Student: How does a binder grip a site that mixes aromatic side chains, charged groups and an exposed strand edge? The target is a DUF3127 domain-containing protein from Bacteroidota, and the binder is an 88-residue minibinder.

Target sequence: MALELQGKFVQLLEKQTGSGKNGTWEKQDFIVETMEQYPKKVCVAAWGDKVQEIGGFRPGDVLKVSFNVESREYNGRWYTDLRAWRIAKESATQPSQSQSAGAPPASFDEIPPMGGEELNDLPF

Starting binder: SPEYRVKLRPLELDPELRRLARRVVAELQRELLRLIRELEEAGMDEPEMVLMVFRRAREFLRRRGIEAVVSEYSGGEFTFYVVKAPPQ

Backbone model:
């Protein structure tokens, strides 16, 4: 069954990389905030080429994320991951409904990126 | 037999961050090497073991005011690139 959510991009978490006998891999989690009356923060895992993709988002970007859910058990503790398999950036929408018809505000199509800088340099 | 090493790399020249990292690195290494031994004895494969080590290191460092922003593993070496954690 397809699982999907829509929300605003909040931030990237720690980038993780590994190199071993089975090759190189990358993983990075990102936080999305749902757009309901009482928003919830959701942590989603990006793997491989999705890591590059999420590096291009800015806080406030509206995303539609399709994901799979899987849990793993170790030592009596369960770890659950939401693994993204498709991420679509939507335009930010802020419609004024009531009498605020007037000229369509082009500046409301997306949220400006404010303070959403990523790690700039790799230090080593 | 693999030899594992753990390194902390401050991403800032802040002397306080450097002091924090020096204070905790030996304990972090002991904790992670113990975890690695347990995971290998349990038969966990290398990629899953590495991810568990990354999780444990992140938790350990965050409790001590340090934030890992990049975690890398290659050739038996775990490297954590760190900054001061934001206030809670």
């Amino acid at each position: 069954m397809a699982l999907e959510l829509q929300g605003k991009f909040v931030q990237l978490l720690e980038k993780q990389t590994g190199s071993g006998k089975n090759g190189t891999w990358e993983k990075q989690d990102f936080i999305v905030e749902t757009m309901e009356q009482y928003p919830k923060k959701v942590c989603v895992a990006a793997w491989g080429d999705k890591v590059q993709e999420i590096g291009g988002f800015r806080p406030g970007d509206v995303l539609k994320v399709s994901f799979n859910v899987e849990s793993r058990e170790y030592n009596g503790r369960w770890y659950t991951d939401l693994r993204a398999w498709r991420i679509a950036k939507e335009s930010a929408t802020q419609p004024s409904q009531s009498q605020s018809a007037g000229a369509p505000p082009a500046s409301f199509d997306e949220i400006p990126p404010m303070g959403g800088e990523e790690l700039n340099d790799l230090p080593f | 037999s693999p030899e594992y090493r753990v390194k902390l790399r401050p991403l800032e020249l802040d002397p306080e961050l450097r002091r924090l990292a020096r204070r905790v690195v030996a304990e972090l290494q002991r904790e992670l090497l113990r975890l690695i031994r347990e995971l290998e004895e349990a038969g966990m494969d290398e990629p899953e073991m590495v991810l568990m080590v990354f999780r444990r290191a992140r938790e350990f460092l965050r409790r001590r005011g340090i934030e890992a922003v990049v975690s890398e593993y290659s050739g038996g070496e775990f490297t954590f690139y760190v900054v001061k954690a934001p206030p809670q």

Tutor: It has to cover the rings while giving polar groups suitable partners. In the starting design, the binder's second helix lies against the target's Trp25, Trp47, Tyr74 and Tyr79, and its second strand pairs with the target's backbone at Lys15, Thr17 and Ser19. All structures and changes in binding here are computed, not measured. Each variant is compared with the current lead, which at first is the starting design.

Student: What does the binder's Val70 to Ile do?

Tutor: It is expected to leave affinity about the same, so Val stays. On the second strand, Val70 only grazes the target's Lys15, whereas the slightly larger Ile rests against the target's Phe108. That nonpolar contact brings no evident benefit.

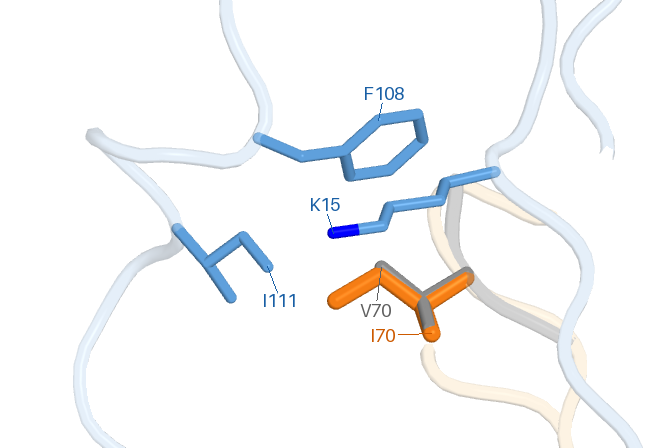
Val70 to Ile near the target's Lys15, Phe108 and Ile111, with the old side chain in gray, the new one in orange and target residues in blue. Each close-up shows one of several predicted models, with close polar atoms joined by dashes; the text counts only contacts that most of the models share.

Student: And Glu38 to Lys, in the first helix?

Tutor: No real change in affinity is predicted, and the mutation is not kept. Both side chains just brush the target's Tyr74, so reversing the charge probably has little to act on.

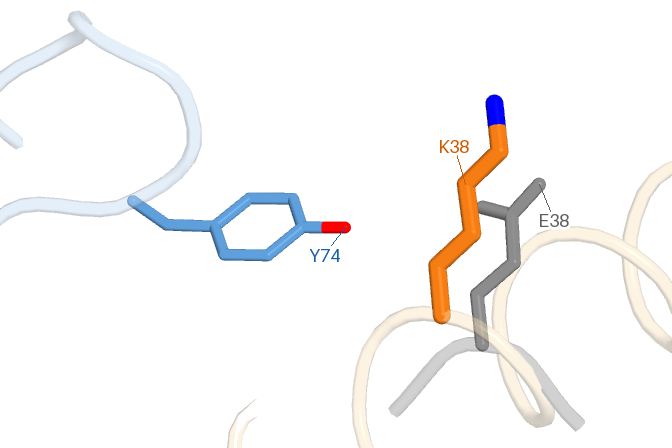
Glu38 to Lys beside the target's Tyr74.

Student: What about Leu51 to Trp, in the second helix?

Tutor: That is expected to reduce affinity greatly. Leu51 nestles against the target's Trp25 and Trp47. The new ring keeps those partners and also reaches the target's Gln16 and Lys27. Elsewhere, the binder's Lys7 meets the target's Pro123, and its Arg9 forms a salt bridge with the target's Asp121. Despite the added contacts, the bulky ring may fit poorly in a space that suits leucine.

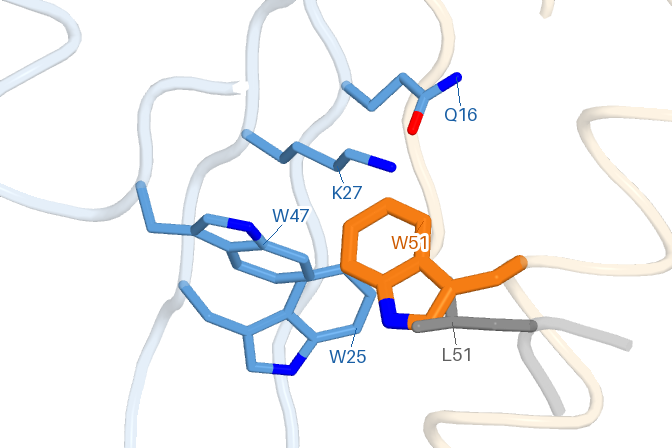
Leu51 to Trp among the target's Gln16, Trp25, Lys27 and Trp47.

Student: How does Phe54 to His fare?

Tutor: It is expected to reduce affinity. From the same helix, Phe54 lies against the target's Gln16, Thr17 and Trp25. His stays on Gln16 and hydrogen-bonds to it, but loses the others. The binder shifts, bringing its Leu51 against Gln16 too. The hydrogen bond apparently cannot replace the coverage of a larger, nonpolar ring.

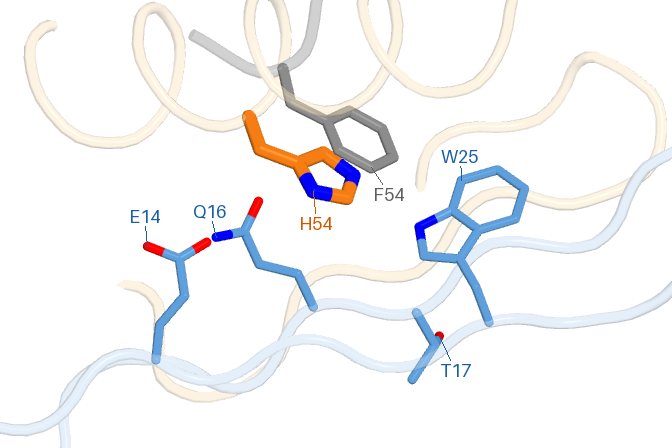
Phe54 to His with the target's Glu14, Gln16, Thr17 and Trp25.

Student: Suppose we change Leu51 to Ile.

Tutor: Predicted affinity hardly moves, and Leu stays. Ile touches the same target residues, Trp25 and Trp47. The pose adjusts, putting the binder's Arg55 near the target's like-charged Lys27 and breaking the hydrogen bond from the binder's Ser71 to the target's Glu14. Together with the Trp variant, this suggests that size matters more at position 51 than branching.

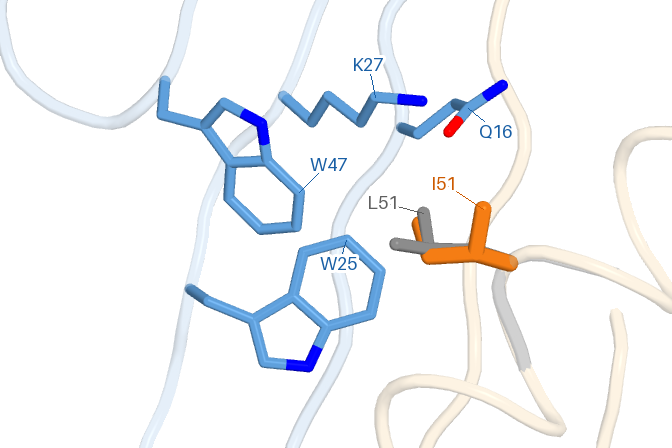
Leu51 to Ile near the target's Gln16, Trp25, Lys27 and Trp47.

Student: What happens with Ser71 to Tyr?

Tutor: A large reduction in affinity is expected. Ser71 sits in the paired strand, its hydroxyl bonded to the target's Glu14. Tyr retains the backbone pairing with the target's Lys15 and Thr17, but trades that side-chain bond for packing against Glu14 and Gln16. As the binder moves, its Glu46 bonds to the backbone of the target's Lys21, and its Glu67 approaches Glu14, which should repel it. Since the Ile51 variant loses the serine's bond at little cost, the ring's bulk is the likelier problem.

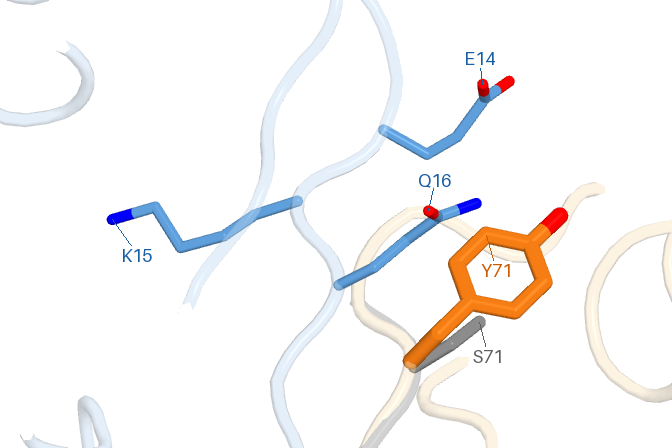
Ser71 to Tyr beside the target's Glu14, Lys15 and Gln16.

Student: And Leu39 to Met, in the first helix?

Tutor: Affinity is expected to hold steady, so the current lead stands. Either side chain leans on the target's Tyr74, and the variant adds contact between the binder's Met52 and the target's Arg72. The tyrosine seems to accept either nonpolar partner.

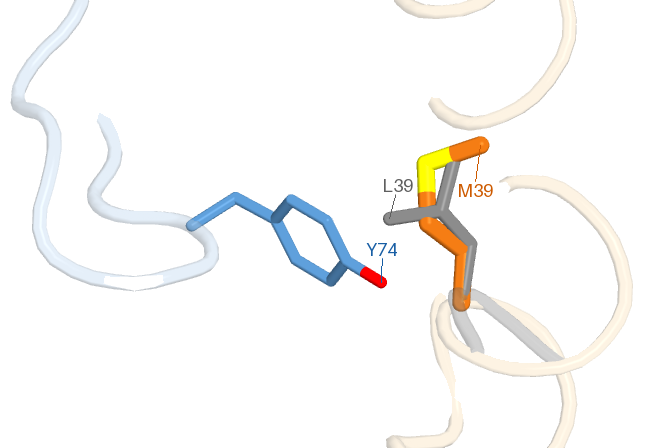
Leu39 to Met against the target's Tyr74.

Student: What about Glu38 to Arg?

Tutor: This is predicted to make little difference to affinity, and Glu remains. Like Glu and Lys, Arg only skims the target's Tyr74, which suggests a peripheral position indifferent to charge.

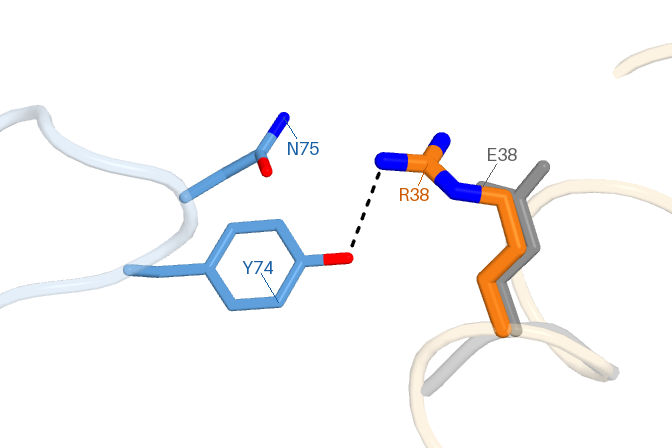
Glu38 to Arg near the target's Tyr74 and Asn75.

Student: What does Val70 to Lys do?

Tutor: The mutation is expected to reduce affinity. Val lightly touches the target's Lys15, and Lys grazes both that residue and Glu14 without forming a salt bridge. An unpaired positive charge near another lysine may be unfavorable, and Lys also suits a strand less well than Val or Ile.

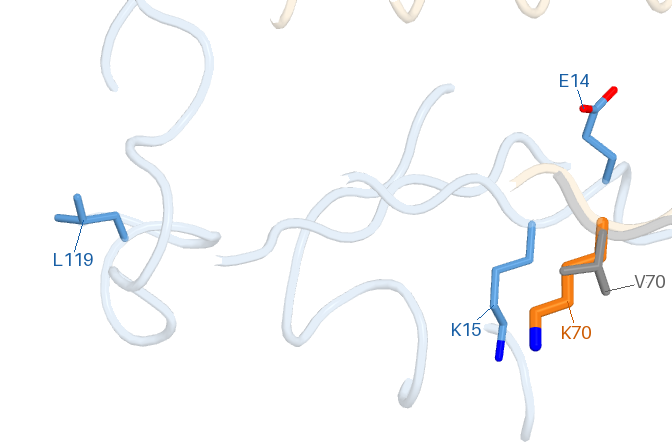
Val70 to Lys with the target's Glu14, Lys15 and Leu119.

Student: And Arg9 to Val, in the first strand?

Tutor: The prediction is for essentially unchanged affinity, so Arg stays. The pose shifts, but neither side chain has a lasting contact with the target.

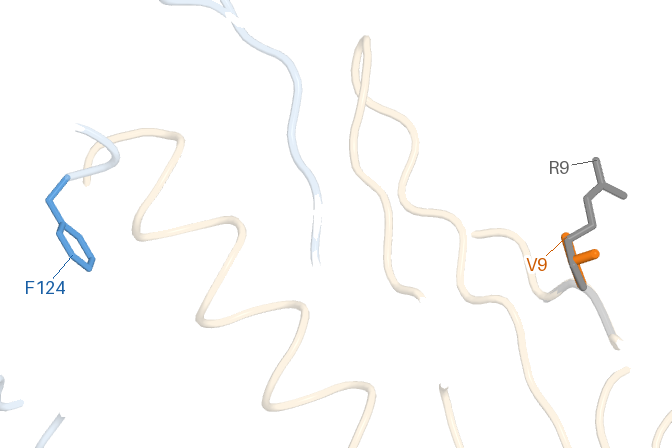
Arg9 to Val, shown with the target's Phe124.

Student: How about Arg58 to Gln, in the second helix?

Tutor: It is expected to enhance affinity, and this variant becomes the current lead. Arg58 forms a salt bridge with the target's Glu14, while Gln makes a neutral hydrogen bond to it. The contacts alone don't explain the gain. Perhaps the shorter amide satisfies the carboxylate at a lower cost in lost water and flexibility.

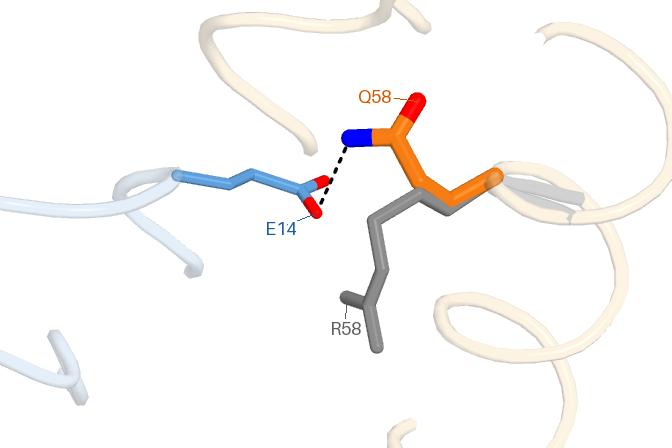
Arg58 to Gln beside the target's Glu14.

Student: With Gln58 in place, what does Tyr81 to Ala do?

Tutor: We expect it to reduce affinity. Neither side chain at this third-strand position keeps steady contact with the target, so the cause is not evident at the interface. The pose does shift, and the ring may help support the binder's own fold.

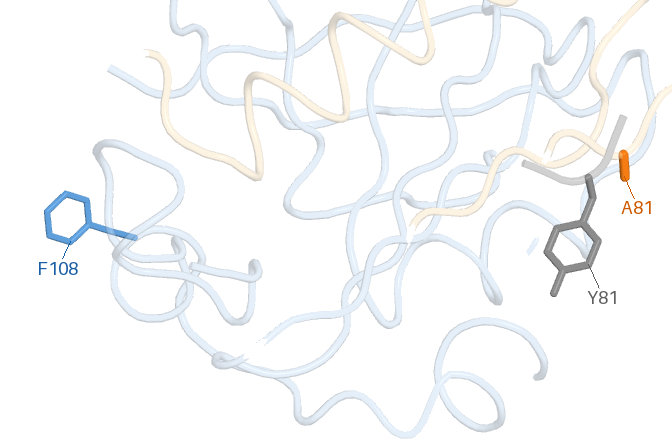
Tyr81 to Ala, shown with the target's Phe108.

Student: And Val70 to Leu?

Tutor: Expected affinity is much as before, and Val is retained. In the current lead, Val70 touches the target's Phe108, while Leu lies against the target's Lys15 instead. Across these variants, position 70 seems to tolerate different aliphatic side chains better than a positive charge.

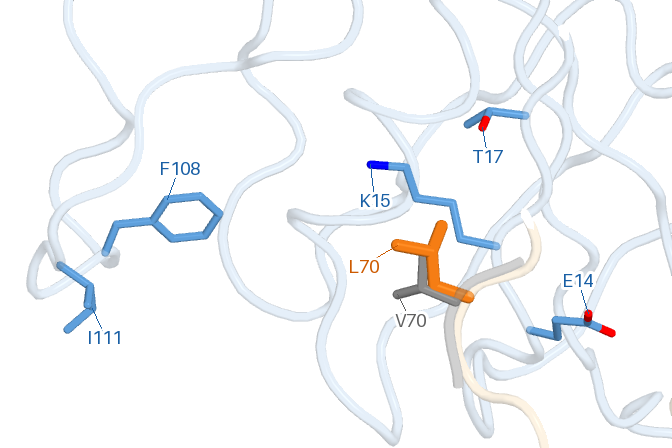
Val70 to Leu among the target's Glu14, Lys15, Thr17, Phe108 and Ile111.

Student: What about Arg55 to Gln, in the second helix?

Tutor: Here the mutation is expected to reduce affinity. Arg55 lies against the target's Tyr79, but Gln scarcely reaches it, and the binder shifts. Arginine's length and flat, charged tip probably suit the aromatic ring. The same substitution can therefore go either way depending on its partner.

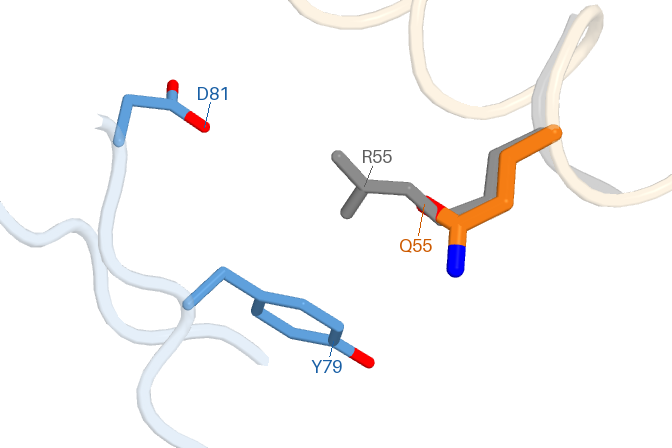
Arg55 to Gln near the target's Tyr79 and Asp81.

Student: What comes of the binder's Ser74 to Thr?

Tutor: No appreciable effect on affinity is predicted, so Ser stays. On the second strand, Ser only brushes the target's Ser19. Thr, with its extra methyl group, sits more fully against it in a shifted pose, but that appears to add little.

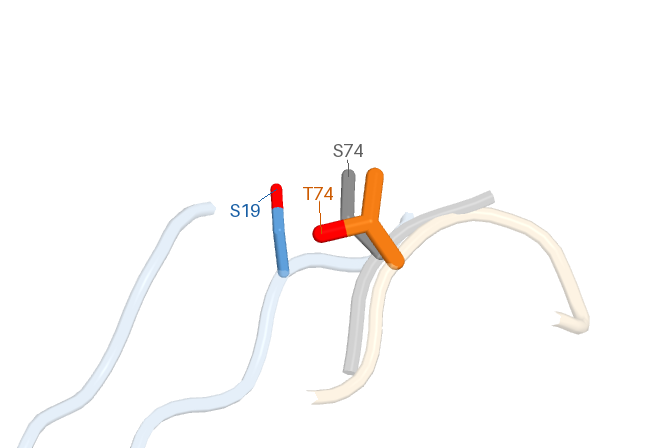
The binder's Ser74 to Thr beside the target's Ser19.

Student: And Leu11 to Gln, in the loop after the first strand?

Tutor: Affinity should be about level in the prediction, and Leu is kept. Both residues make only glancing contact with the target's Ile111 and Met114, so there is probably little nonpolar packing to lose.

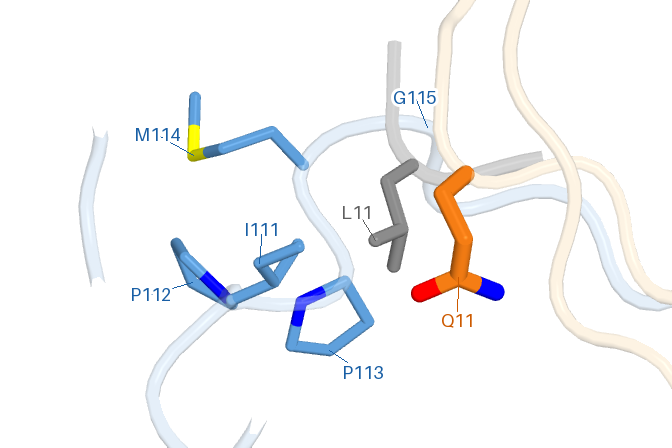
Leu11 to Gln near the target's Ile111, Pro112, Pro113, Met114 and Gly115.

Student: What does Val83 to Arg do, in the third strand?

Tutor: Affinity is expected to be enhanced, and Arg83 joins Gln58 in the current lead. Neither Val nor Arg has a steady contact with the target, so the contacts offer no explanation. A distant attraction to the target's acidic tail, or an effect on the binder's fold, is only a guess.

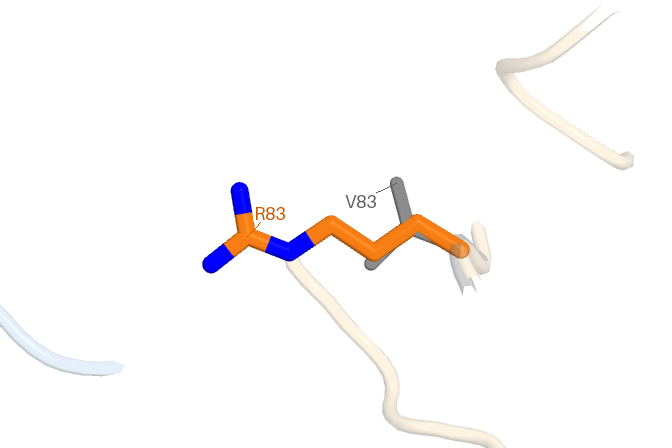
Val83 to Arg, with no target residue close enough to be drawn.

Student: How does the binder's Pro47 to Met fare?

Tutor: It is expected to enhance affinity, so Met47 is carried forward too. Near the start of the second helix, Pro barely reaches the target's Trp25. Met settles against both Trp25 and the target's Trp47. Its long, flexible, sulfur-containing side chain probably covers aromatic surface that proline leaves open.

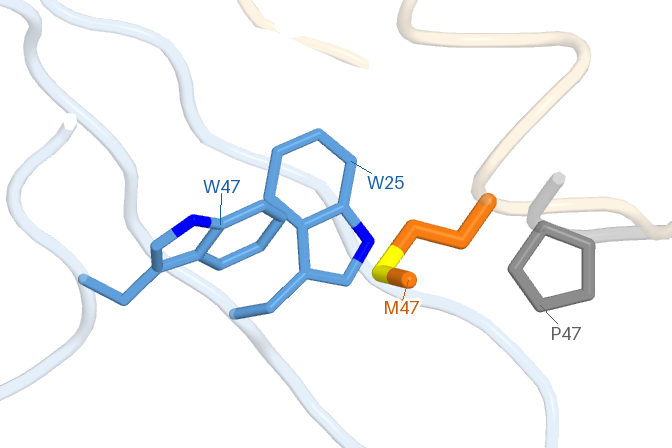
The binder's Pro47 to Met against the target's Trp25 and Trp47.

Student: And Val25 to Tyr, in the binder's first helix?

Tutor: That is predicted to leave affinity roughly where it is, and Val remains. Val grazes the target's Leu119, whereas Tyr finds no steady partner. The pose shifts and the binder's Ala42 leaves the target's Tyr74, apparently at little cost.

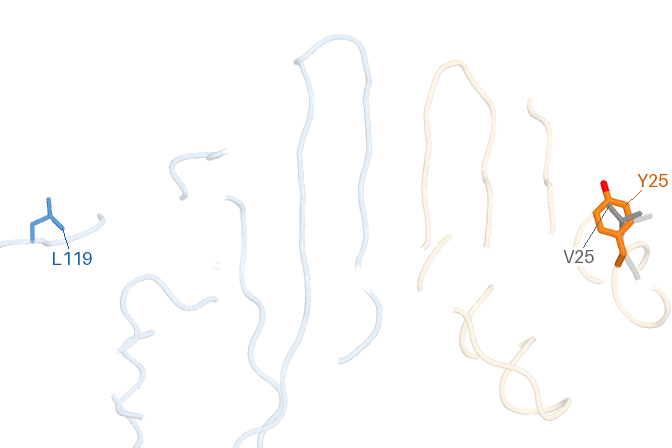
The binder's Val25 to Tyr, shown with the target's Leu119.

Student: Which design comes out best overall?

Tutor: The one combining Pro47 to Met, Arg58 to Gln and Val83 to Arg. Its predicted affinity is far better than that of the starting design, and its interface is modelled with confidence.

Final binder: SPEYRVKLRPLELDPELRRLARRVVAELQRELLRLIRELEEAGMDEMEMVLMVFRRAQEFLRRRGIEAVVSEYSGGEFTFYVRKAPPQ

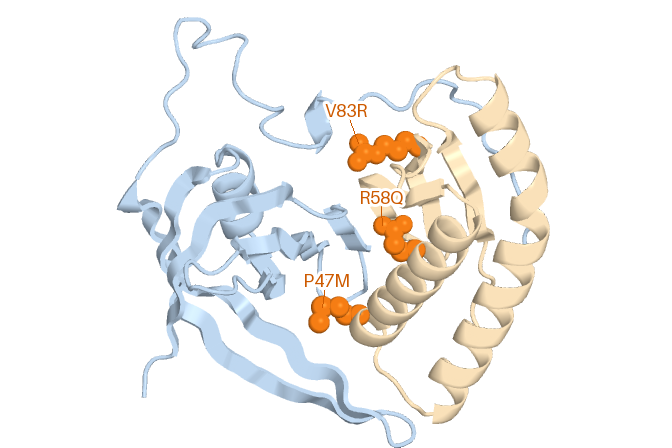
The whole final complex, with the target in pale blue, the binder in pale orange and the side chains that differ from the start as orange spheres.

Student: So what does this target want from a binder?

Tutor: The predictions favor a second helix that covers the target's aromatic residues with side chains of fitting size. The target's Trp25 and Trp47 are served by Met at binder position 47 and Leu or Ile at 51, with the binder's Val50 also on Trp25. Phe is favored at 54, against the target's Gln16, and Arg at 55, against the target's Tyr79. The target's Tyr74 accepts Leu or Met at 39, and its Arg72 pairs with the binder's Glu48, which is never varied here.

Along the strand edge, the binder's Val69, Ser71 and Tyr73 supply backbone hydrogen bonds. The predictions favor an aliphatic residue at 70, with the small Ser71 and neutral Gln58 facing the target's Glu14. They also favor Tyr81 and Arg83 in the binder, for reasons the contacts do not reveal. In the final model, the target's tail lies along the binder's first strand and helix, although the mutations at 9, 11 and 25 show no preference there.

What the predictions disfavor is a bulky ring at binder position 51 or 71, Lys at 70, and smaller replacements that give up aromatic contact at 54 or 55 or remove the ring at 81.